# Reading an antibody interface with a PepSY domain, design by design

The starting design was an antibody Fv modelled against a PepSY domain-containing protein from Alphaproteobacteria.

Target: MLAADEHDDVLKAIKRGELMSYAKIKRIAESKLNGVVVGQQLRRTNRGWQYDLRIRRKDGKVLVAIVDARTGRIVATR

Starting design: VH: EVQLVESGGGLVQPKGSLKLSCAASGFTFSSYLMNWVRQAPGKGLEWVARIRRKSRNYVTYYADSVKDRFTISRDDSQSMLYLQMNNLKTEDTAMYYCVRDGFDYWGQGTSVTVSS VL: DIQMTQSPASLSASVGETVTITCRASGNAYQFVAWFQQKQGKSPQLLVYNANTLKDGVPSRFSGSGSGTQYSLKINSLQPEDFGSYYCQHTPSRSSTFGGGTKLEIK

Structure prediction before any mutation:
């Protein structure tokens, strides 16, 4: 969701190298999980910034990938 | 369902005042930054003002075109958003929309006409 | 504040065609860009946010793209219900800026 409330915090984090751009995160996750992102939420956690991505796989299943926003590493799926 | 319902528009003379209201329902109003957006007849969208949520100290921001004339406020206990408009000008004539942060829900708008 | 220059201001197209609407940001918008549809007499409706994420319920013939200063909304296989006005938007914390709009009319 494009939200004014978090814009400056997210921009500051991007400039400090604390998170990747969403475009890059999306490409990484789609490549690694062989699917298409159909929903996203960026969250600030005590471990840093985290994306919750809803990904539709080619078999039609939708999974949620928890992605470290700094590194693009997939931390969990469910 | 999320609903935003504006009211308080009408016809007013230049240099007059008007207070708009927006009743919110179907979501936790106090958790959202809120906006006013206007649209002059036949023209595009213009952002007017916003007010942040309580955890952001209710900080407000205004478009330059309305600064020092308009005041945005909120009442979280009643889930109400307000826009006090003072020293109105003909160029303030527009439909005024109440809009939730994320811009995913808009009210139907309330019409303000500033004319002699 | 970042200004959004939207083009074209108006566009005439037939049902079934593909159209593209663009916005140029006066500085890097970091993909904090949204696209809205407004039908005459109605409130705007969010189509795309974060440059390329389609809002739930929006038909897949709509897509957003772009980075840096260049952003686009593409509409494949136009349908009768797609005619209306379109706006891009950038929303930093202290302000919001809309593009000037694009009126999409049936040819």
């Amino acid at each position: 969701m494009l939200a004014a409330d978090e814009h400056d915090d997210v921009l500051k984090a991007i400039k400090r190298g604390e998170l990747m751009s969403y475009a890059k995160i999306k490409r990484i996750a789609e490549s690694k999980l062989n699917g298409v992102v159909v929903g996203q939420q960026l969250r600030r956690t005590n471990r840093g910034w985290q994306y919750d991505l809803r990904i539709r796989r080619k078999d039609g299943k939708v999974l949620v990938a928890i992605v470290d926003a700094r590194t693009g590493r997939i931390v969990a799926t469910r | 369902e999320v609903q935003l319902v504006e009211s308080g528009g009408g016809l007013v003379q230049p240099k007059g005042s008007l207070k708009l209201s927006c009743a919110a329902s179907g979501f936790t109003f106090s958790s959202y930054l809120m906006n006013w957006v206007r649209q002059a007849p036949g023209k595009g969208l213009e952002w007017v003002a916003r007010i942040r949520r309580k955890s952001r100290n209710y900080v407000t921001y205004y478009a330059d075109s309305v600064k020092d004339r308009f005041t945005i406020s909120r009442d979280d206990s009643q889930s109400m958003l307000y826009l006090q408009m003072n020293n109105l000008k003909t160029e303030d004539t527009a439909m005024y929309y109440c809009v939730r942060d994320g811009f995913d829900y808009w009210g139907q708008g309330t019409s303000v006409t500033v004319s002699s | 504040d970042i200004q959004m220059t939207q083009s074209p201001a108006s566009l005439s197209a037939s049902v079934g065609e593909t159209v593209t609407i663009t916005c140029r940001a006066s500085g890097n918008a970091y993909q904090f860009v949204a696209w809205f549809q407004q039908k005459q007499g109605k409130s705007p409706q969010l189509l795309v946010y974060n440059a390329n994420t389609l809002k739930d319920g929006v038909p897949s013939r709509f897509s957003g793209s772009g980075s840096g200063t260049q952003y686009s909304l593409k509409i494949n296989s136009l349908q009768p219900e797609d005619f209306g006005s379109y706006y891009c938007q950038h929303t930093p914390s202290r302000s919001s800026t809309f593009g000037g709009g694009t009126k999409l009319e049936i040819k």

Every structure and binding outcome here is a prediction, with no experimental measurement behind it. Numbering runs sequentially along each chain. Binder residues are marked VH or VL, and unmarked residues belong to the target.

The Fv sat on the target's N-terminus and first helix. VH R52, VH R53 and VH R56 formed salt bridges with D5, while VH D101 hydrogen-bonded to the backbone of A4 and D5. VL Y49 covered M1 and L2, and VL Y30 and VL F32 lay along the helix. Each design was made from, and compared with, the best so far, called the baseline.

## 1. VH L33Y + VL T53V

This design underperformed the start in silico. VH L33 had packed against A4 and D5, whereas VL T53 only grazed Y22 and Q40. Tyrosine added bulk and a hydroxyl at the closer contact, but no reliable pose emerged to show which mutation mattered.

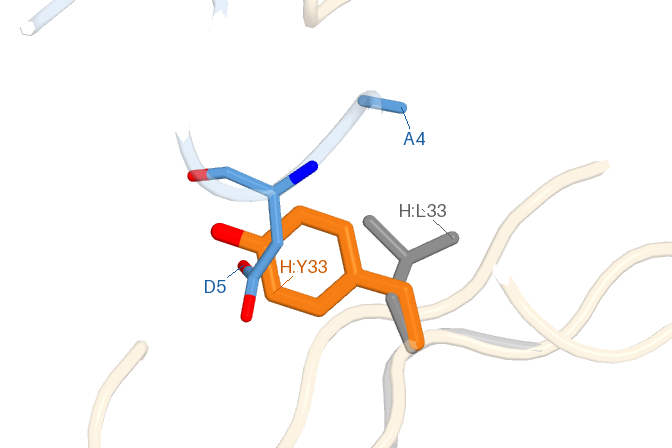
VH L33Y is overlaid on the earlier pose near A4 and D5, with the old side chain gray, the new one orange and target residues blue. These views use one predicted model apiece and draw its polar contacts as dashes; the text counts only contacts that most of the models share.

## 2. VH R50A + VL Y30K + VL N50W

The result was a far poorer predicted binder. VL Y30 had rested on L11, I14 and K15, and the other two residues made only glancing contacts. A lysine near K15 may have been repelled, though the uncertain pose left that unconfirmed.

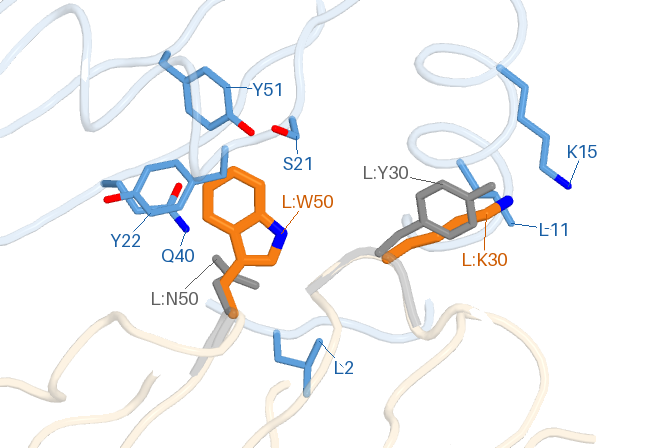
VL N50W and VL Y30K are overlaid on the earlier pose near L2, L11, K15 and Q40.

## 3. VH R50H + VL Q31L + VL N50R

By the model, this design was less likely to bind. All three original residues had been peripheral: VH R50 by A4, VL Q31 by S21 and A23, and VL N50 by L2 and Q40. Those light contacts did not explain the loss, and the variant could not be placed confidently.

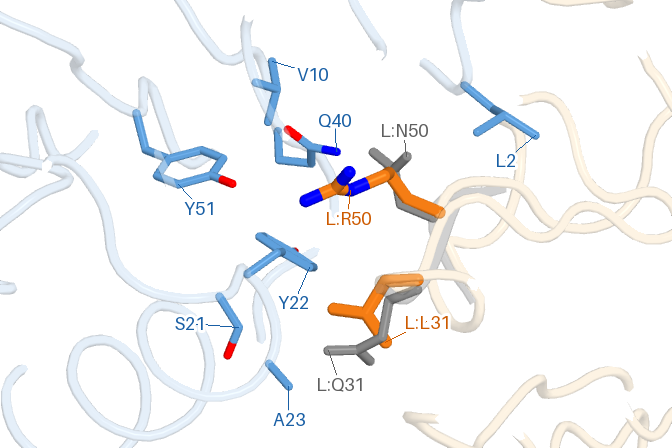
VL N50R and VL Q31L are overlaid on the earlier pose near L2, S21, Y22 and Q40.

## 4. VL P92T + VL S93Y

Predicted binding was essentially unchanged. In CDR-L3, threonine kept proline's packing on H7. Tyrosine gave up serine's hydrogen bonds to A4 and D8, but packed on H7 and D8 and bonded to H7 through its backbone. The exchanges apparently balanced, and the baseline stood.

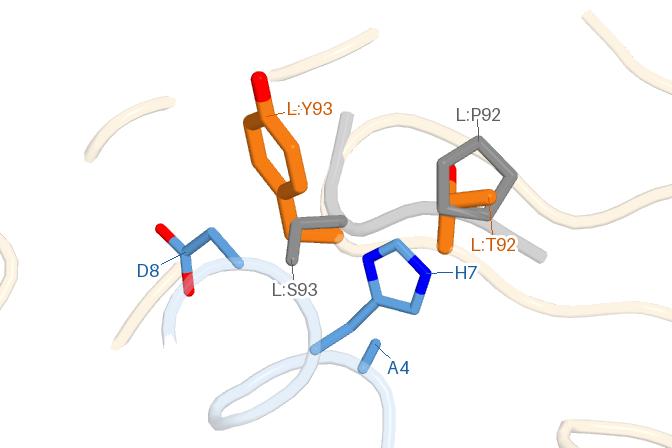
VL S93Y and VL P92T are shown with A4, H7 and D8.

## 5. VH L33I + VH R50E + VL Y49F

This design roughly matched the baseline in silico and was not kept. Isoleucine covered A4 and D5 as leucine had, VH E50 stayed marginal, and VL F49 held M1 but lost L2. VH R52 moved its salt bridge from D5 to D8, suggesting that this acidic patch offered alternative partners.

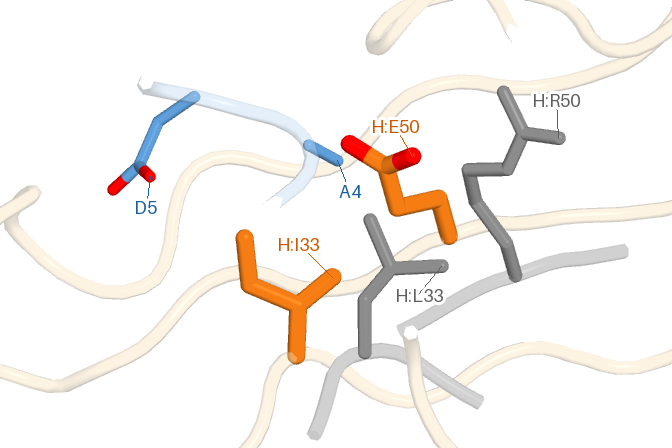
VH L33I and VH R50E are shown beside A4 and D5.

## 6. VH D101E + VL N52G

The pair underperformed heavily in silico. VH D101, in CDR-H3, had packed on A3 and A4 and bonded to the backbone at the start of the helix, where exposed amide groups suit a carboxylate. Glutamate's extra length may have spoiled that geometry. However, no dependable pose was obtained, and VL N52, lightly touching Y22 and K26, changed too.

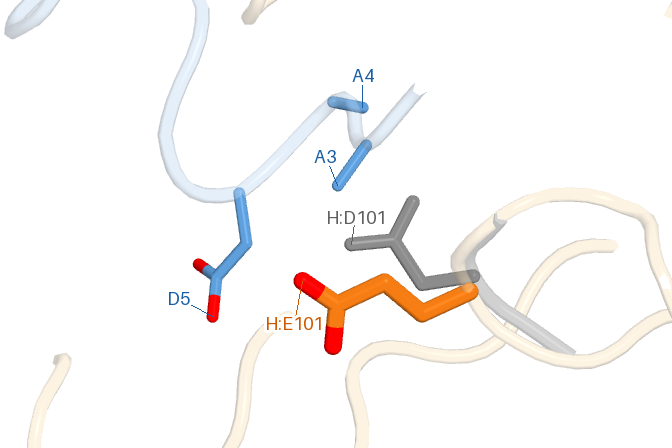
VH D101E is overlaid on the earlier pose beside A3, A4 and D5.

## 7. VH L33M + VH R53V + VH D101S

The model judged this design much less likely to bind. All three positions had contacted D5. Valine could not replace the salt bridge of VH R53, and serine lacked the carboxylate of VH D101. Either might have mattered, as might methionine, but the complex was too uncertain to tell.

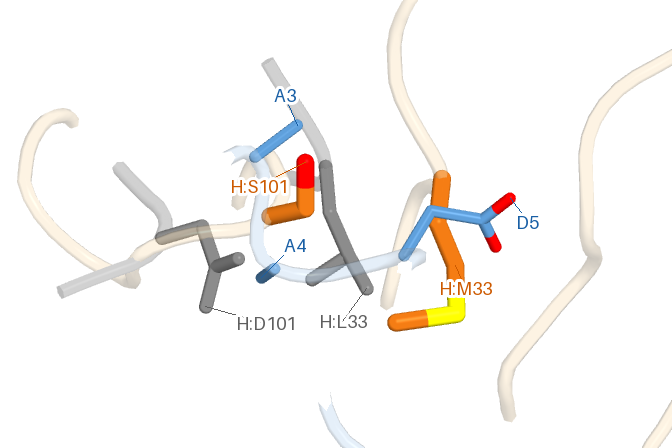
VH D101S and VH L33M are shown with A3, A4 and D5.

## 8. VL Y30E + VL N50Q

This design was a better predicted binder and became the baseline. The pose shifted. VL E30 kept tyrosine's packing on L11 and I14, traded K15 for S21, and hydrogen-bonded to the backbone of Y22. VL Q50 turned a glancing contact into packing on L2, with hydrogen bonds to Q40 and the L42 backbone.

Polar groups on long side chains seemed to suit these sites, extending the interface to the target's strand. The shift cost some CDR-L3 contacts, and neither mutation was tested alone.

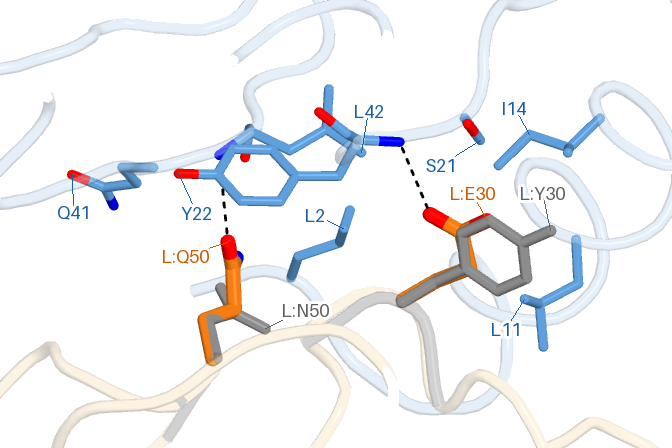
VL Y30E and VL N50Q are shown near L2, L11, Y22 and L42, with the old binder overlaid on the new pose.

## 9. VH D104S + VL Q31N + VL Q50N

These mutations gave a much poorer predicted binder, with no trustworthy pose. Each shortened a contacting side chain: VH D104 had packed on M1, VL Q31 on Y22 and Q40, and VL Q50 on L2. Asparagine retained glutamine's amide but may have lacked its reach.

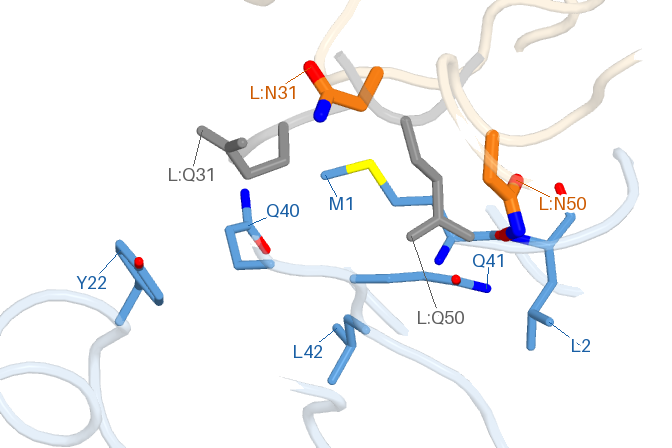
VL Q50N and VL Q31N are shown near L2, Y22, Q40 and L42.

## 10. VH R52L + VL F32L

In silico, this pair fell far below the baseline. VH R52 had bridged to D5 and D8, and VL F32 had covered L2, H7, V10 and L11. Leucine offered neither the charge of one nor the broad ring of the other. Without a confident structure, their effects could not be separated.

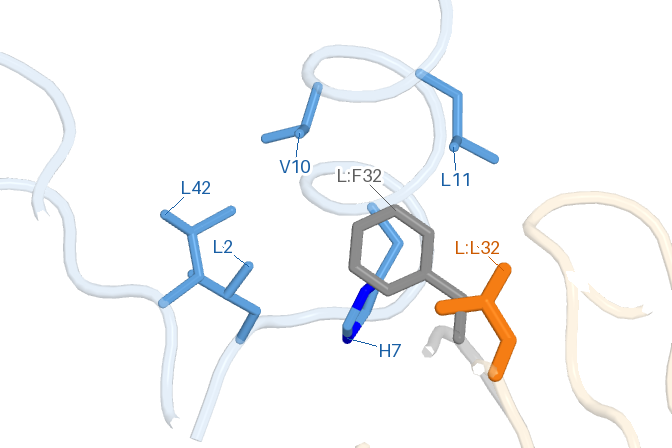
VL F32L is shown among L2, H7, V10, L11 and L42.

## 11. VH R56V + VL S93W

Binding became far less likely, by the model. VH R56 had formed a salt bridge with D9, and VL S93 a hydrogen bond with D8. Both polar interactions may have been missed, although no pose was reliable. Bulk alone was a doubtful explanation, since design 4 had tolerated tyrosine at VL 93.

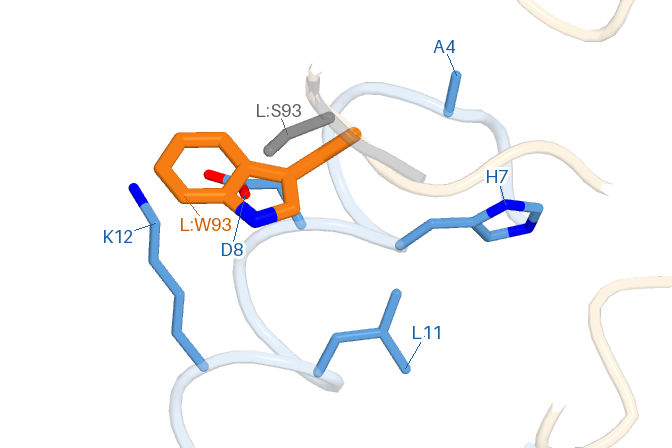
VL S93W is overlaid on the earlier pose near H7, D8 and L11.

## 12. VH R52P + VL A51G + VL T91I

This design outperformed the baseline in silico and replaced it. Proline gave up the salt bridges to D5 and D8, while VL 51 made no lasting contact before or after. VL I91 still packed on A4 but lost a backbone hydrogen bond to H7. VH R50 gained packing on A4, and VH R56 on D5.

The contacts did not clearly explain the gain. They did show that VH R52 was dispensable here, pointing tentatively to VL F32L as the problem in design 10.

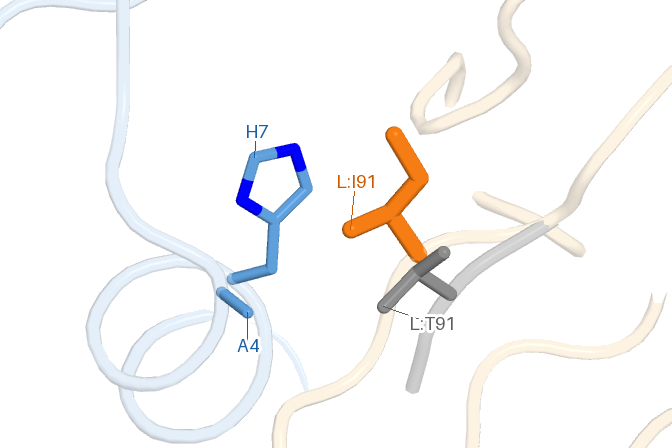
VL T91I is shown beside A4 and H7.

## 13. VH R56Y + VH Y58H + VL Y49V

The outcome was a far poorer predicted binder. VH Y56 still packed on D5, but a neutral hydrogen bond to D9 replaced the salt bridges to D5 and D9. VH H58 kept its contact with D5, while the shorter VL V49 lost M1. Reduced charge pairing and reduced cover of the N-terminus were both plausible costs.

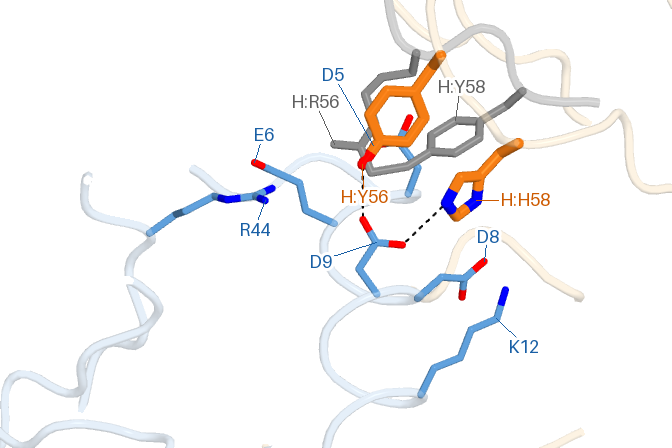
VH R56Y and VH Y58H are shown near D5, D8 and D9.

## 14. VL A29N + VL F32N

This CDR-L1 pair underperformed by a wide margin in silico. VL 29 went from brushing L11 to a backbone hydrogen bond with H7. VL N32 kept H7 but lost phenylalanine's packing on V10, L11 and L42, and contacts with A3 and A4 thinned elsewhere. Together with design 10, this suggested that the hydrophobic patch needed a large ring.

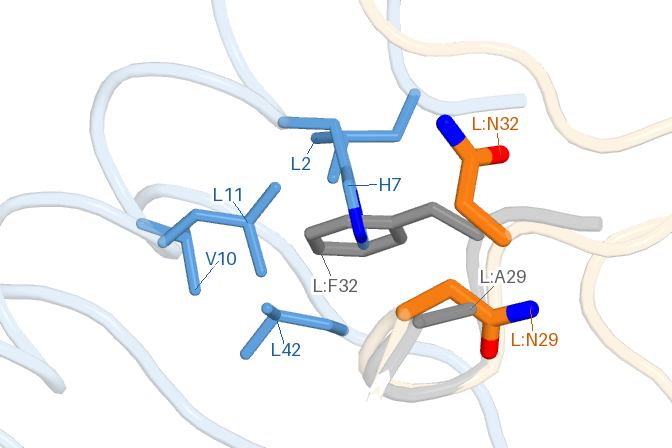
VL F32N and VL A29N are shown with H7, V10, L11 and L42.

## 15. VL E30I + VL Q31N

The model found this design much less likely to bind and could not settle on a pose. Isoleucine had no polar group to reproduce the bond from VL E30 to the Y22 backbone. Asparagine shortened the side chain lying on Y22 and Q40, as in design 9, though again not in isolation.

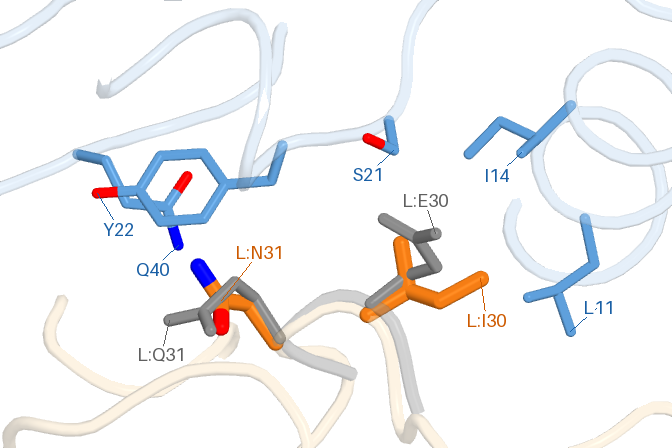
VL E30I and VL Q31N are shown near L11, I14, Y22 and Q40.

## 16. VH R50Y + VL Q50Y + VL S93M

This combination was a poorer predicted binder. VH Y50 kept A4, and VL Y50 spread across M1, H7, Q40 and Q41 while bonding to the L2 backbone. However, VL M93 replaced serine's hydrogen bond to D8 with packing alone, and VH D101 lost its bond to the A4 backbone. Broader packing apparently did not make up for those losses.

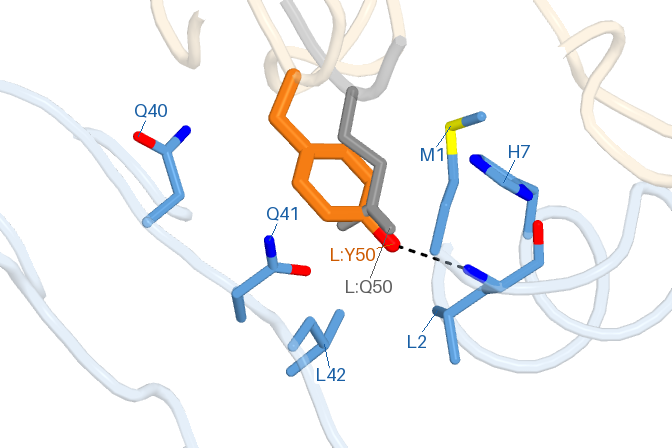
VL Q50Y is shown with M1, L2, H7, Q40 and Q41.

## 17. VH L33H + VL H90Q + VL R94W

Here the design underperformed in silico. VH H33 kept A4 and hydrogen-bonded to D5 instead of packing on it. VL 90 lost a faint contact with L11, and VL W94 packed on D8, removing a positive charge near K12. These seemingly helpful changes may have been outweighed elsewhere, as VH R56 lost its salt bridge to D9 and VL I91 left A4.

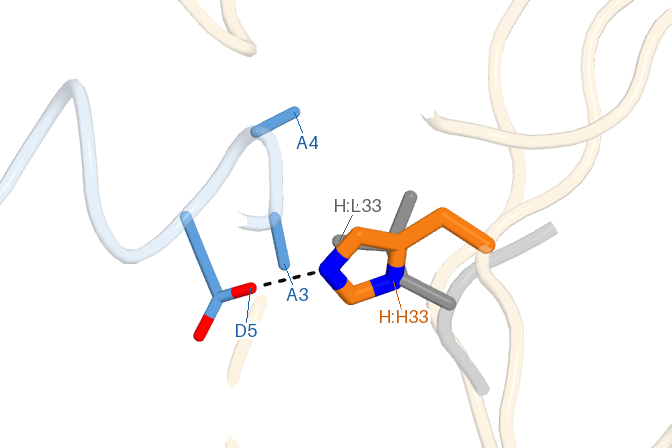
VH L33H is shown beside A3, A4 and D5.

## 18. VH L33F + VH G102A

This design strongly outperformed the baseline in silico and was kept. Phenylalanine packed on A4 and D5, as leucine had. VH G102 had only brushed M1, whereas alanine lightly touched M1 through A4 and also H7. VL E30 gained a hydrogen bond to S21, and VL F32 and VL Q50 gained contacts with L2, although VH R56 lost its salt bridge to D5.

A nonpolar ring and an added methyl may have seated the N-terminus more snugly, but neither could be credited alone.

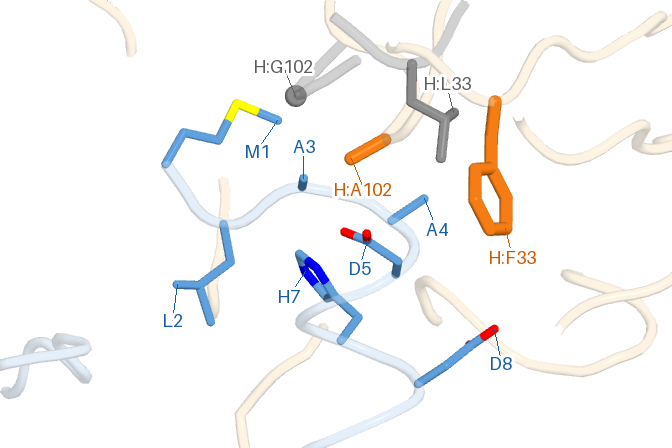
VH L33F and VH G102A are shown with M1 through D5, H7 and D8.

## What the predictions favor

Design 18 was the best overall, a far better predicted binder than the start, with a confidently modelled interface. It carried VH L33F + R52P + G102A and VL Y30E + N50Q + A51G + T91I.

Final design: VH: EVQLVESGGGLVQPKGSLKLSCAASGFTFSSYFMNWVRQAPGKGLEWVARIPRKSRNYVTYYADSVKDRFTISRDDSQSMLYLQMNNLKTEDTAMYYCVRDAFDYWGQGTSVTVSS VL: DIQMTQSPASLSASVGETVTITCRASGNAEQFVAWFQQKQGKSPQLLVYQGNTLKDGVPSRFSGSGSGTQYSLKINSLQPEDFGSYYCQHIPSRSSTFGGGTKLEIK

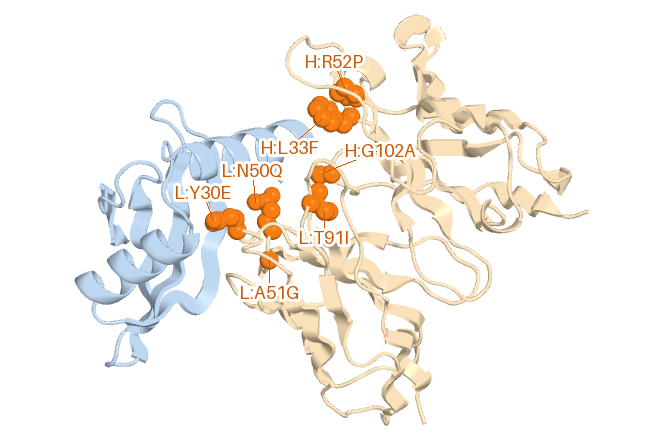
The whole final complex shows the target in pale blue, the binder in pale orange and side chains changed from the start as orange spheres.

The predictions favor close nonpolar cover of the N-terminus and first helix: VH F33 on A4 and D5, VL Y49 on M1, and VL F32 across L2, H7, V10 and L11. They also favor the short carboxylate of VH D101 at the A4 backbone.

The acidic face prefers positive or hydrogen-bonding partners, though the pairings can change. In the final model, VH R53 met D5, VH R50 met D8 and VH Y58 met D9. Toward S21, Y22 and Q40, the predictions favor long polar side chains, namely VL E30, VL Q31 and VL Q50.

The changes to avoid are shrinking VL F32, VL Q31 or VL Y49, replacing VH D101, removing the charge at VH 53 or VH 56, and placing polar rings at VH 33 or aromatic rings at VL 50. Each appeared only in poorer predicted binders, but always alongside other mutations, so the individual costs remain inferences.